Editing a nanobody against antibiotic biosynthesis monooxygenase

The target is antibiotic biosynthesis monooxygenase: MVKKAIWVMLKAKPGKEAEVEAFLSQGGAMANEEPLTVNWYGVKIAPGMYGVFDTFADEEGRDAHLNGEIAKALMASAPDLFSNEIKIEKMEVLASK

The starting nanobody, numbered sequentially rather than by an antibody scheme: EVQLLESGGGEVQPGGSLRLSCAASGFTFSDYGMSWYRQAPGKQREWVSTIFTSGLPAYAESVKGRFTISRDNAKNTLYLQMSSLRAEDTAVYYCAKPPDPNVEVFGGSGDDLYWGQGTLVTVKP

This is the structural model for those sequences.
């Protein structure tokens, strides 16, 4: 049962859309190696607009993800790929199936 | 009232070092990720570095390997150790705090953050 989540909105720099989509695909592959990350979704919201939604059983799992390789890759890649300031929004899951 | 007071700026030769400090008050310092931003004359403010509540640091590519962000939660103080300084590092440096402890912020120009008054760093030829 998931109880914690993260949401991150990502706006690609003009001309970086393909690189951002590749980055998200790599993030999905990396998420398979994170035992405490229950769900991980990289999504396209609109042209040039993307997001990541991921879920955890508890705060320990969310903290492990935020200290992990996906989060490090996001921080390292953000200046090159994204035009928005990156907000990592920590959330509680009220309902899931 | 949130207060962020930067200090430690000054003039330095290329290749030199400076340590910036930011004294924080009016909020629970340890609950927040904290950032440094800088603005050179005639340029947009740019992100320099963030230290998250976990202690994990992130750096802009232009400063990676030369700058080290750190914090002392017991003293409510954020630090930026700058080394191998270059002329392009000349700017006013701002300490910045997000408005919500559930949000970690990095990158961009920091428009939604609370900032201090800044401390000037000048790297001379």

Nothing here has been measured, and all structures and effects on binding are computed predictions.

Candidate 1 is D112G. In the starting design, our incumbent, D112 of the CDR3 loop forms a salt bridge with target K87 but also lies near the negative target E85. Does the D112G variant bind less well?

Result: No, it is predicted to bind about as well, and the incumbent stays. G112 makes no lasting contact. Losing an attraction and a repulsion together may leave the balance unchanged.

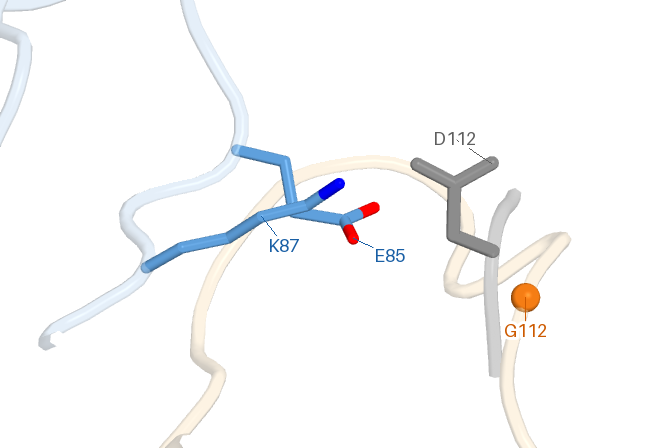
Binder edit D112G beside target E85 and K87, with the old side chain gray, the new one orange and target residues blue. Each close-up shows one of several predicted models, with close polar atoms joined by dashes; some don't hold up in repeat predictions, and the text doesn't count them.

Candidate 2 is G108Y, at a CDR3 glycine that only grazes target E85. After this edit, how well does the nanobody bind?

Result: It is predicted to bind far less well, and the edit is dropped. No reliable bound arrangement emerges, so there are no new contacts to read. The loop may need glycine's small size or backbone freedom here.

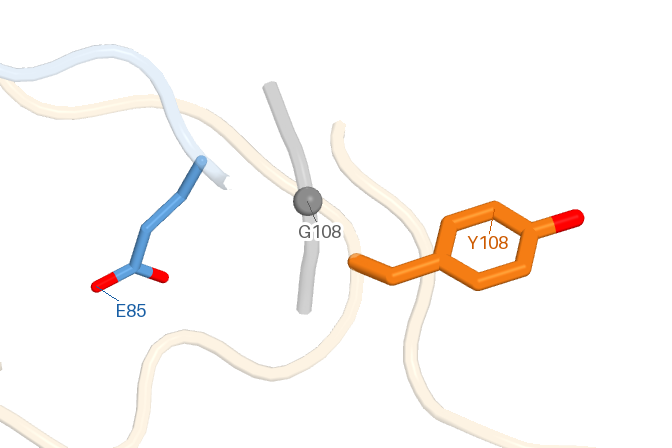
G108Y laid onto the earlier design's pose, with target E85.

Candidate 3 is G110K. Binder G110, also in CDR3, hydrogen bonds through its backbone to target E85. How does the variant compare with the incumbent?

Result: It is expected to underperform by a wide margin and is set aside. The nanobody can no longer be placed with confidence. Although lysine complements the charge of target E85, it may distort the turn that presents the backbone to it.

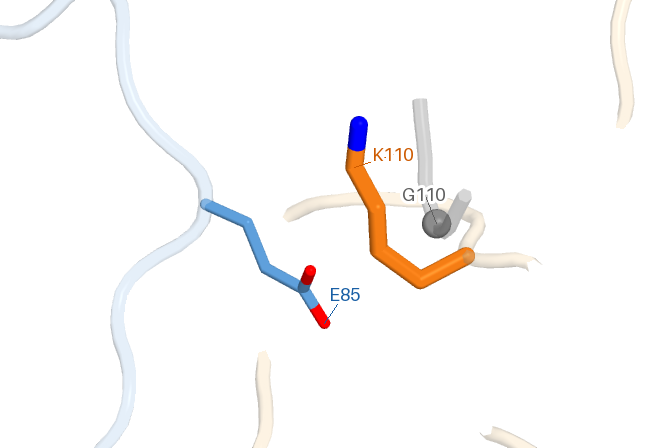
G110K with target E85.

Candidate 4 is E104I. In CDR3, E104 pairs its backbone with that of target I88, while its side chain rests against target K90 in a salt bridge. Does binding survive the edit intact?

Result: Yes, predicted binding is about the same, so the incumbent remains. I104 keeps the backbone hydrogen bond and loses the contacts with target K90, which suggests the salt bridge is dispensable.

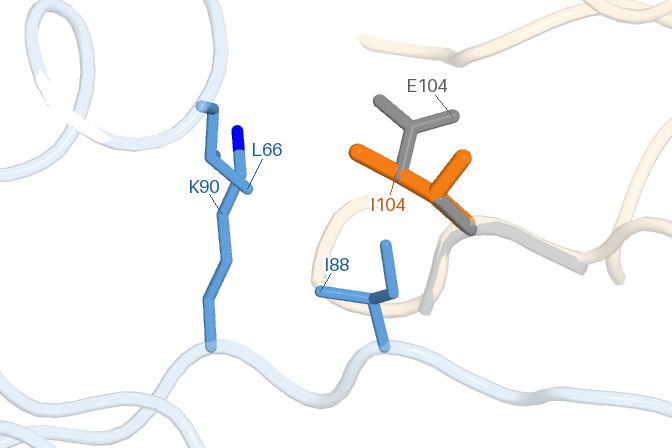
E104I with target L66, I88 and K90.

Candidate 5 is F106Y. The ring of CDR3 residue F106 nestles among target L74, M75, A78, I86 and I88, and its backbone bonds to that of I86. Is the F106Y variant a stronger binder?

Result: No, it is modelled as binding about as well and is not kept. Y106 retains target M75 and I86 and adds a hydrogen bond to the M75 backbone, but loses the other packing. Binder N102 gains a bond to the backbone of target K90, while binder D111 loses its bond to target E85. The gains and losses may cancel.

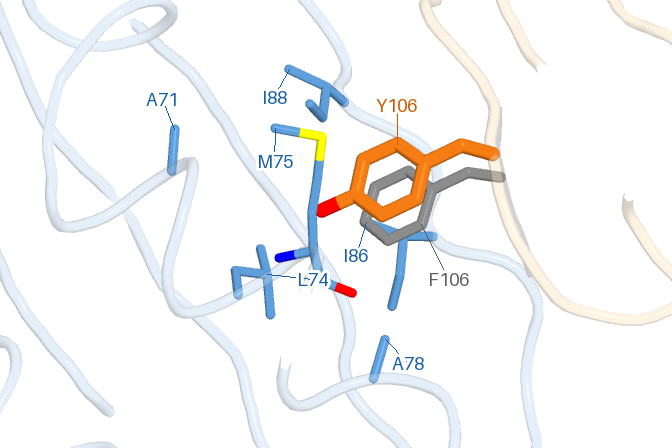
F106Y among target L74, M75, A78, I86 and I88.

Candidate 6 is E104R, reversing the charge of the CDR3 residue that forms a salt bridge with target K90. Does this variant bind less well than the incumbent?

Result: Yes, far less well by prediction, and it is discarded. The pose shifts, with R104 lying against target L66 and I88 and bonding to both backbones. Since isoleucine is tolerated, the lost salt bridge is an unlikely explanation. A long, positive side chain near target K90 is the more plausible problem.

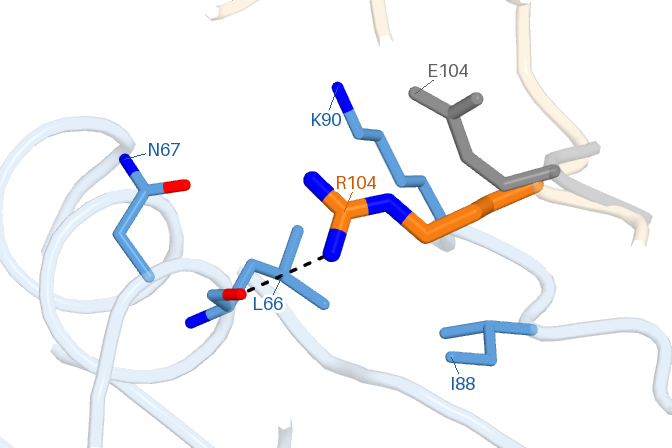
E104R with target L66, N67, I88 and K90.

Candidate 7 is P57I, at a CDR2 proline with no consistent target contact. How well does the nanobody bind afterward?

Result: About as well as before, the prediction says, and proline stays. I57 also fails to engage the target, which probably explains the indifference.

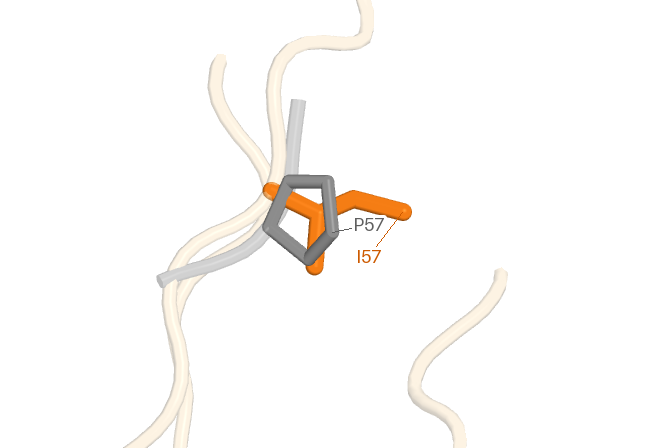
P57I, with no target residue close enough to draw.

Candidate 8 is G108R, putting a positive side chain on the CDR3 glycine that brushes target E85. How does it fare against the incumbent?

Result: It is predicted to underperform badly and is rejected. As with tyrosine, no trustworthy pose is found. An opposite charge nearby apparently cannot make up for losing glycine.

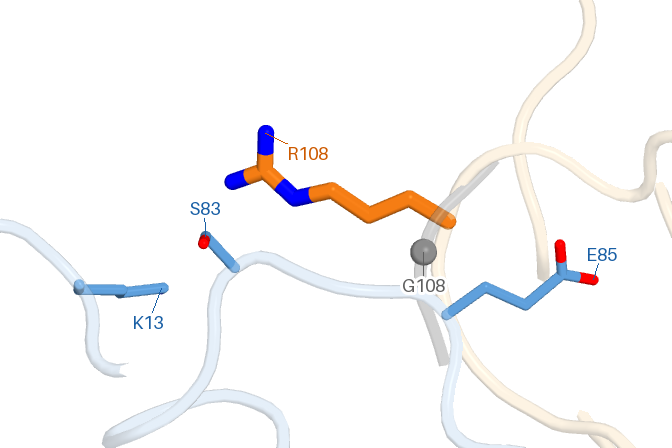
G108R with target K13, S83 and E85.

Candidate 9 is L56M. In CDR2, L56 leans on target K72 and M75. Does binding come through this edit intact?

Result: Yes, computed binding is essentially level, and the incumbent holds. M56 keeps target M75 and trades K72 for N67, while binder N102 gains a hydrogen bond to the backbone of target K90. One hydrophobic side chain seems to stand in for another.

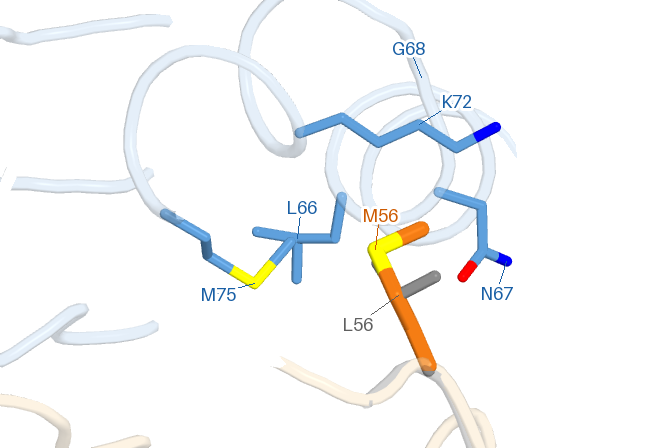
L56M with target N67, K72 and M75.

Candidate 10 is L56K, which puts a charge in place of that same leucine against target K72 and M75. Is this a stronger binder?

Result: No, it is expected to bind about as well, so leucine remains. K56 lies against target N67 and hydrogen bonds to its backbone, and binder N102 again gains its bond to target K90. The position is probably exposed enough to allow either polar or nonpolar contacts.

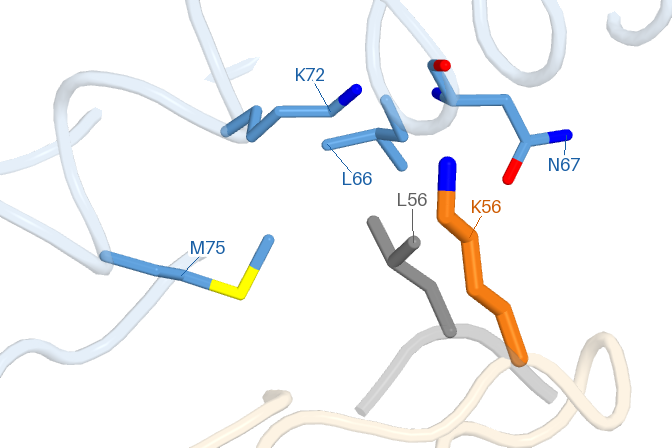
L56K with target L66, N67, K72 and M75.

Candidate 11 is T53S, removing a methyl group from a CDR2 threonine that scarcely reaches target K90. Does the variant bind less well than the incumbent?

Result: No, it is predicted to bind about equally, and it is not adopted. S53 forms a hydrogen bond with target K90. Such a bond to a flexible lysine may earn little, because water competes for both partners.

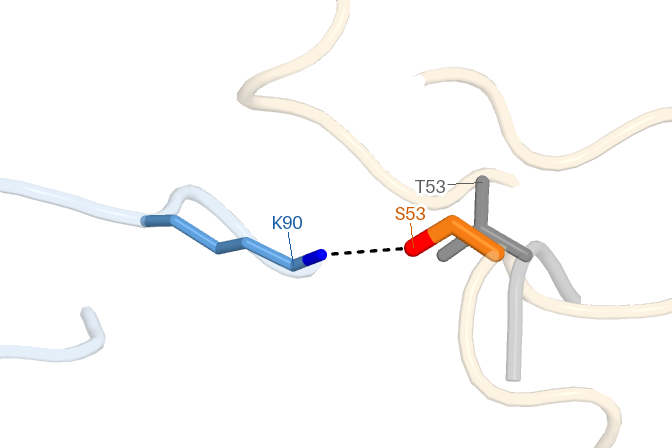
T53S with target K90.

Candidate 12 is G108P, stiffening CDR3 where glycine lightly touches target E85. After G108P, how well does the nanobody bind?

Result: Less well than before, according to the prediction, so glycine stays. P108 meets target N84 and binder F52 gains packing against target I88, but these additions do not explain the loss. With tyrosine, arginine and proline all faring worse, a need for glycine's compactness or backbone angles looks likely.

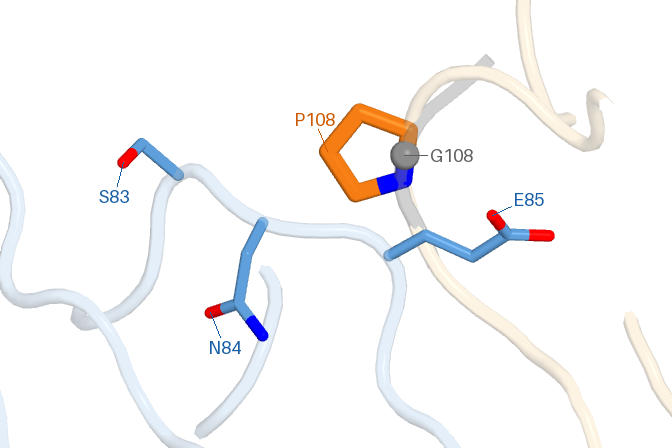
G108P with target S83, N84 and E85.

Candidate 13 is F52L. The aromatic ring of F52, in CDR2, sits against target M75. How does leucine compare?

Result: It is predicted to outperform phenylalanine, and the F52L design becomes the incumbent. L52 still touches target M75, and binder D111 loses its backbone hydrogen bond to target E85. The contacts do not account for the gain, though a smaller hydrophobic side chain may fit more comfortably.

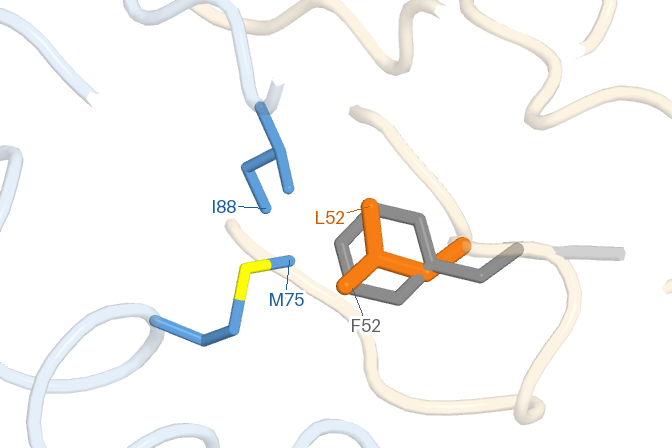
F52L with target M75 and I88.

Candidate 14 adds V103T to the new incumbent. CDR3 residue V103 lies against target K87 and E89. Does binding survive the edit intact?

Result: Yes, and it is predicted to improve, so V103T is carried forward. T103 packs only against target K87. Binder S54 and framework K64 gain hydrogen bonds to the backbones of target L66 and A76, respectively, and the backbone of binder S109 bonds to target E85. Binder D112 loses its salt bridge with target K87. Threonine keeps valine's strand-friendly branching while adding a hydroxyl that may suit these charged neighbors, although the benefit could also come from the more distant adjustments.

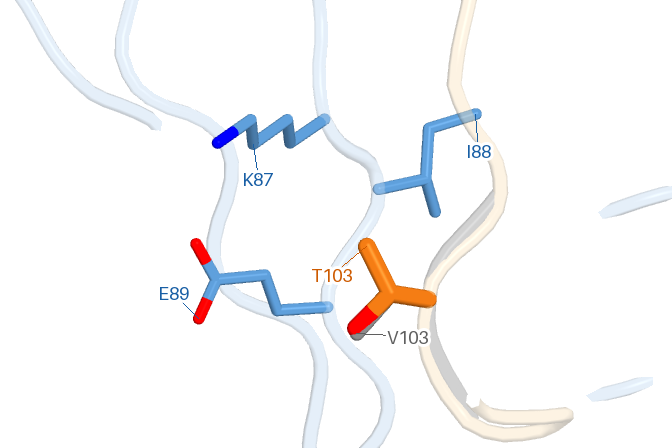
V103T with target K87, I88 and E89.

Candidate 15 is G107M, at a CDR3 glycine in only glancing contact with target N84 and E85. Is the G107M variant a stronger binder?

Result: Yes, it is modelled as stronger and takes over as the incumbent. M107 settles against target A78, P79, F82 and I86. Its flexible, nonpolar side chain probably covers a hydrophobic patch that glycine leaves unused.

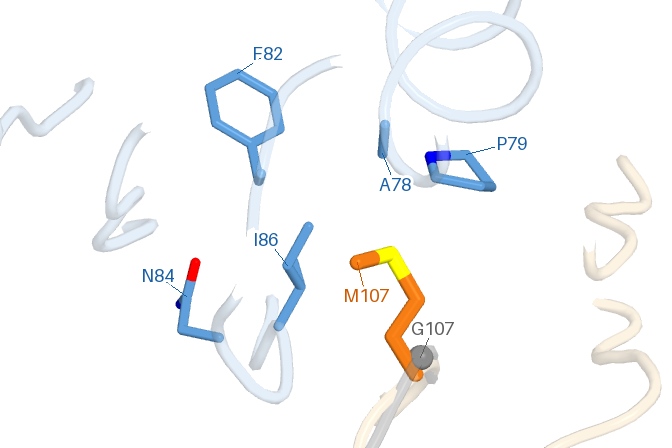
G107M with target A78, P79, F82, N84 and I86.

Candidate 16 is D111S. In the incumbent's CDR3, D111 makes only marginal contact with target E85. Does this variant bind less well?

Result: No, predicted binding is about the same, and the edit is left out. S111 touches target E85 just as faintly, so the charge here seems to matter little.

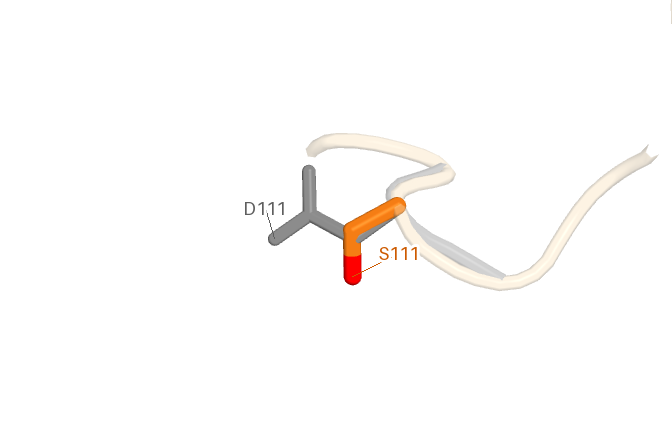
D111S, with no target residue near enough to be shown.

The best design overall carries F52L, V103T and G107M and is predicted to bind far better than the start, with a confidently modelled interface: EVQLLESGGGEVQPGGSLRLSCAASGFTFSDYGMSWYRQAPGKQREWVSTILTSGLPAYAESVKGRFTISRDNAKNTLYLQMSSLRAEDTAVYYCAKPPDPNTEVFMGSGDDLYWGQGTLVTVKP

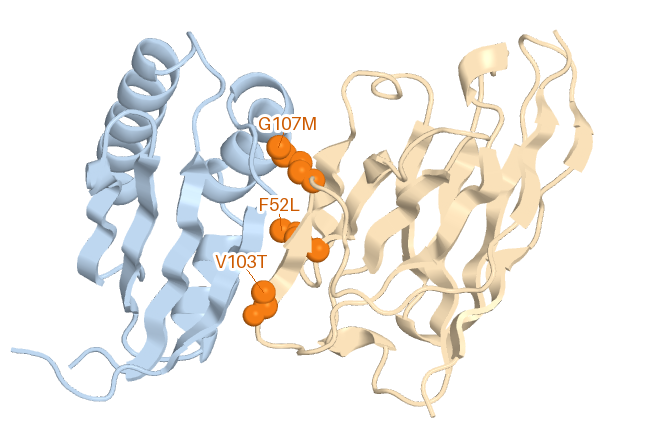
The whole final complex, with the target pale blue, the binder pale orange and the side chains that differ from the start as orange spheres.

Against this target, the predictions favor a CDR3 that pairs backbone to backbone, with binder N102, E104 and F106 bonding to target K90, I88 and I86. Along that stretch they prefer threonine to valine at 103 and accept glutamate or isoleucine at 104. They also favor hydrophobic cover for target M75, A78, P79, F82, I86 and I88, supplied by the binder's leucine at 52, aromatic ring at 106 and methionine at 107, with W47 and A58 alongside.

Binder positions 53, 56, 57, 111 and 112 tolerate the edits tried, and an added hydrogen bond does not by itself ensure better predicted binding. The predictions argue against arginine at binder position 104 and against replacing the glycines at 108 and 110, where the loop passes target E85.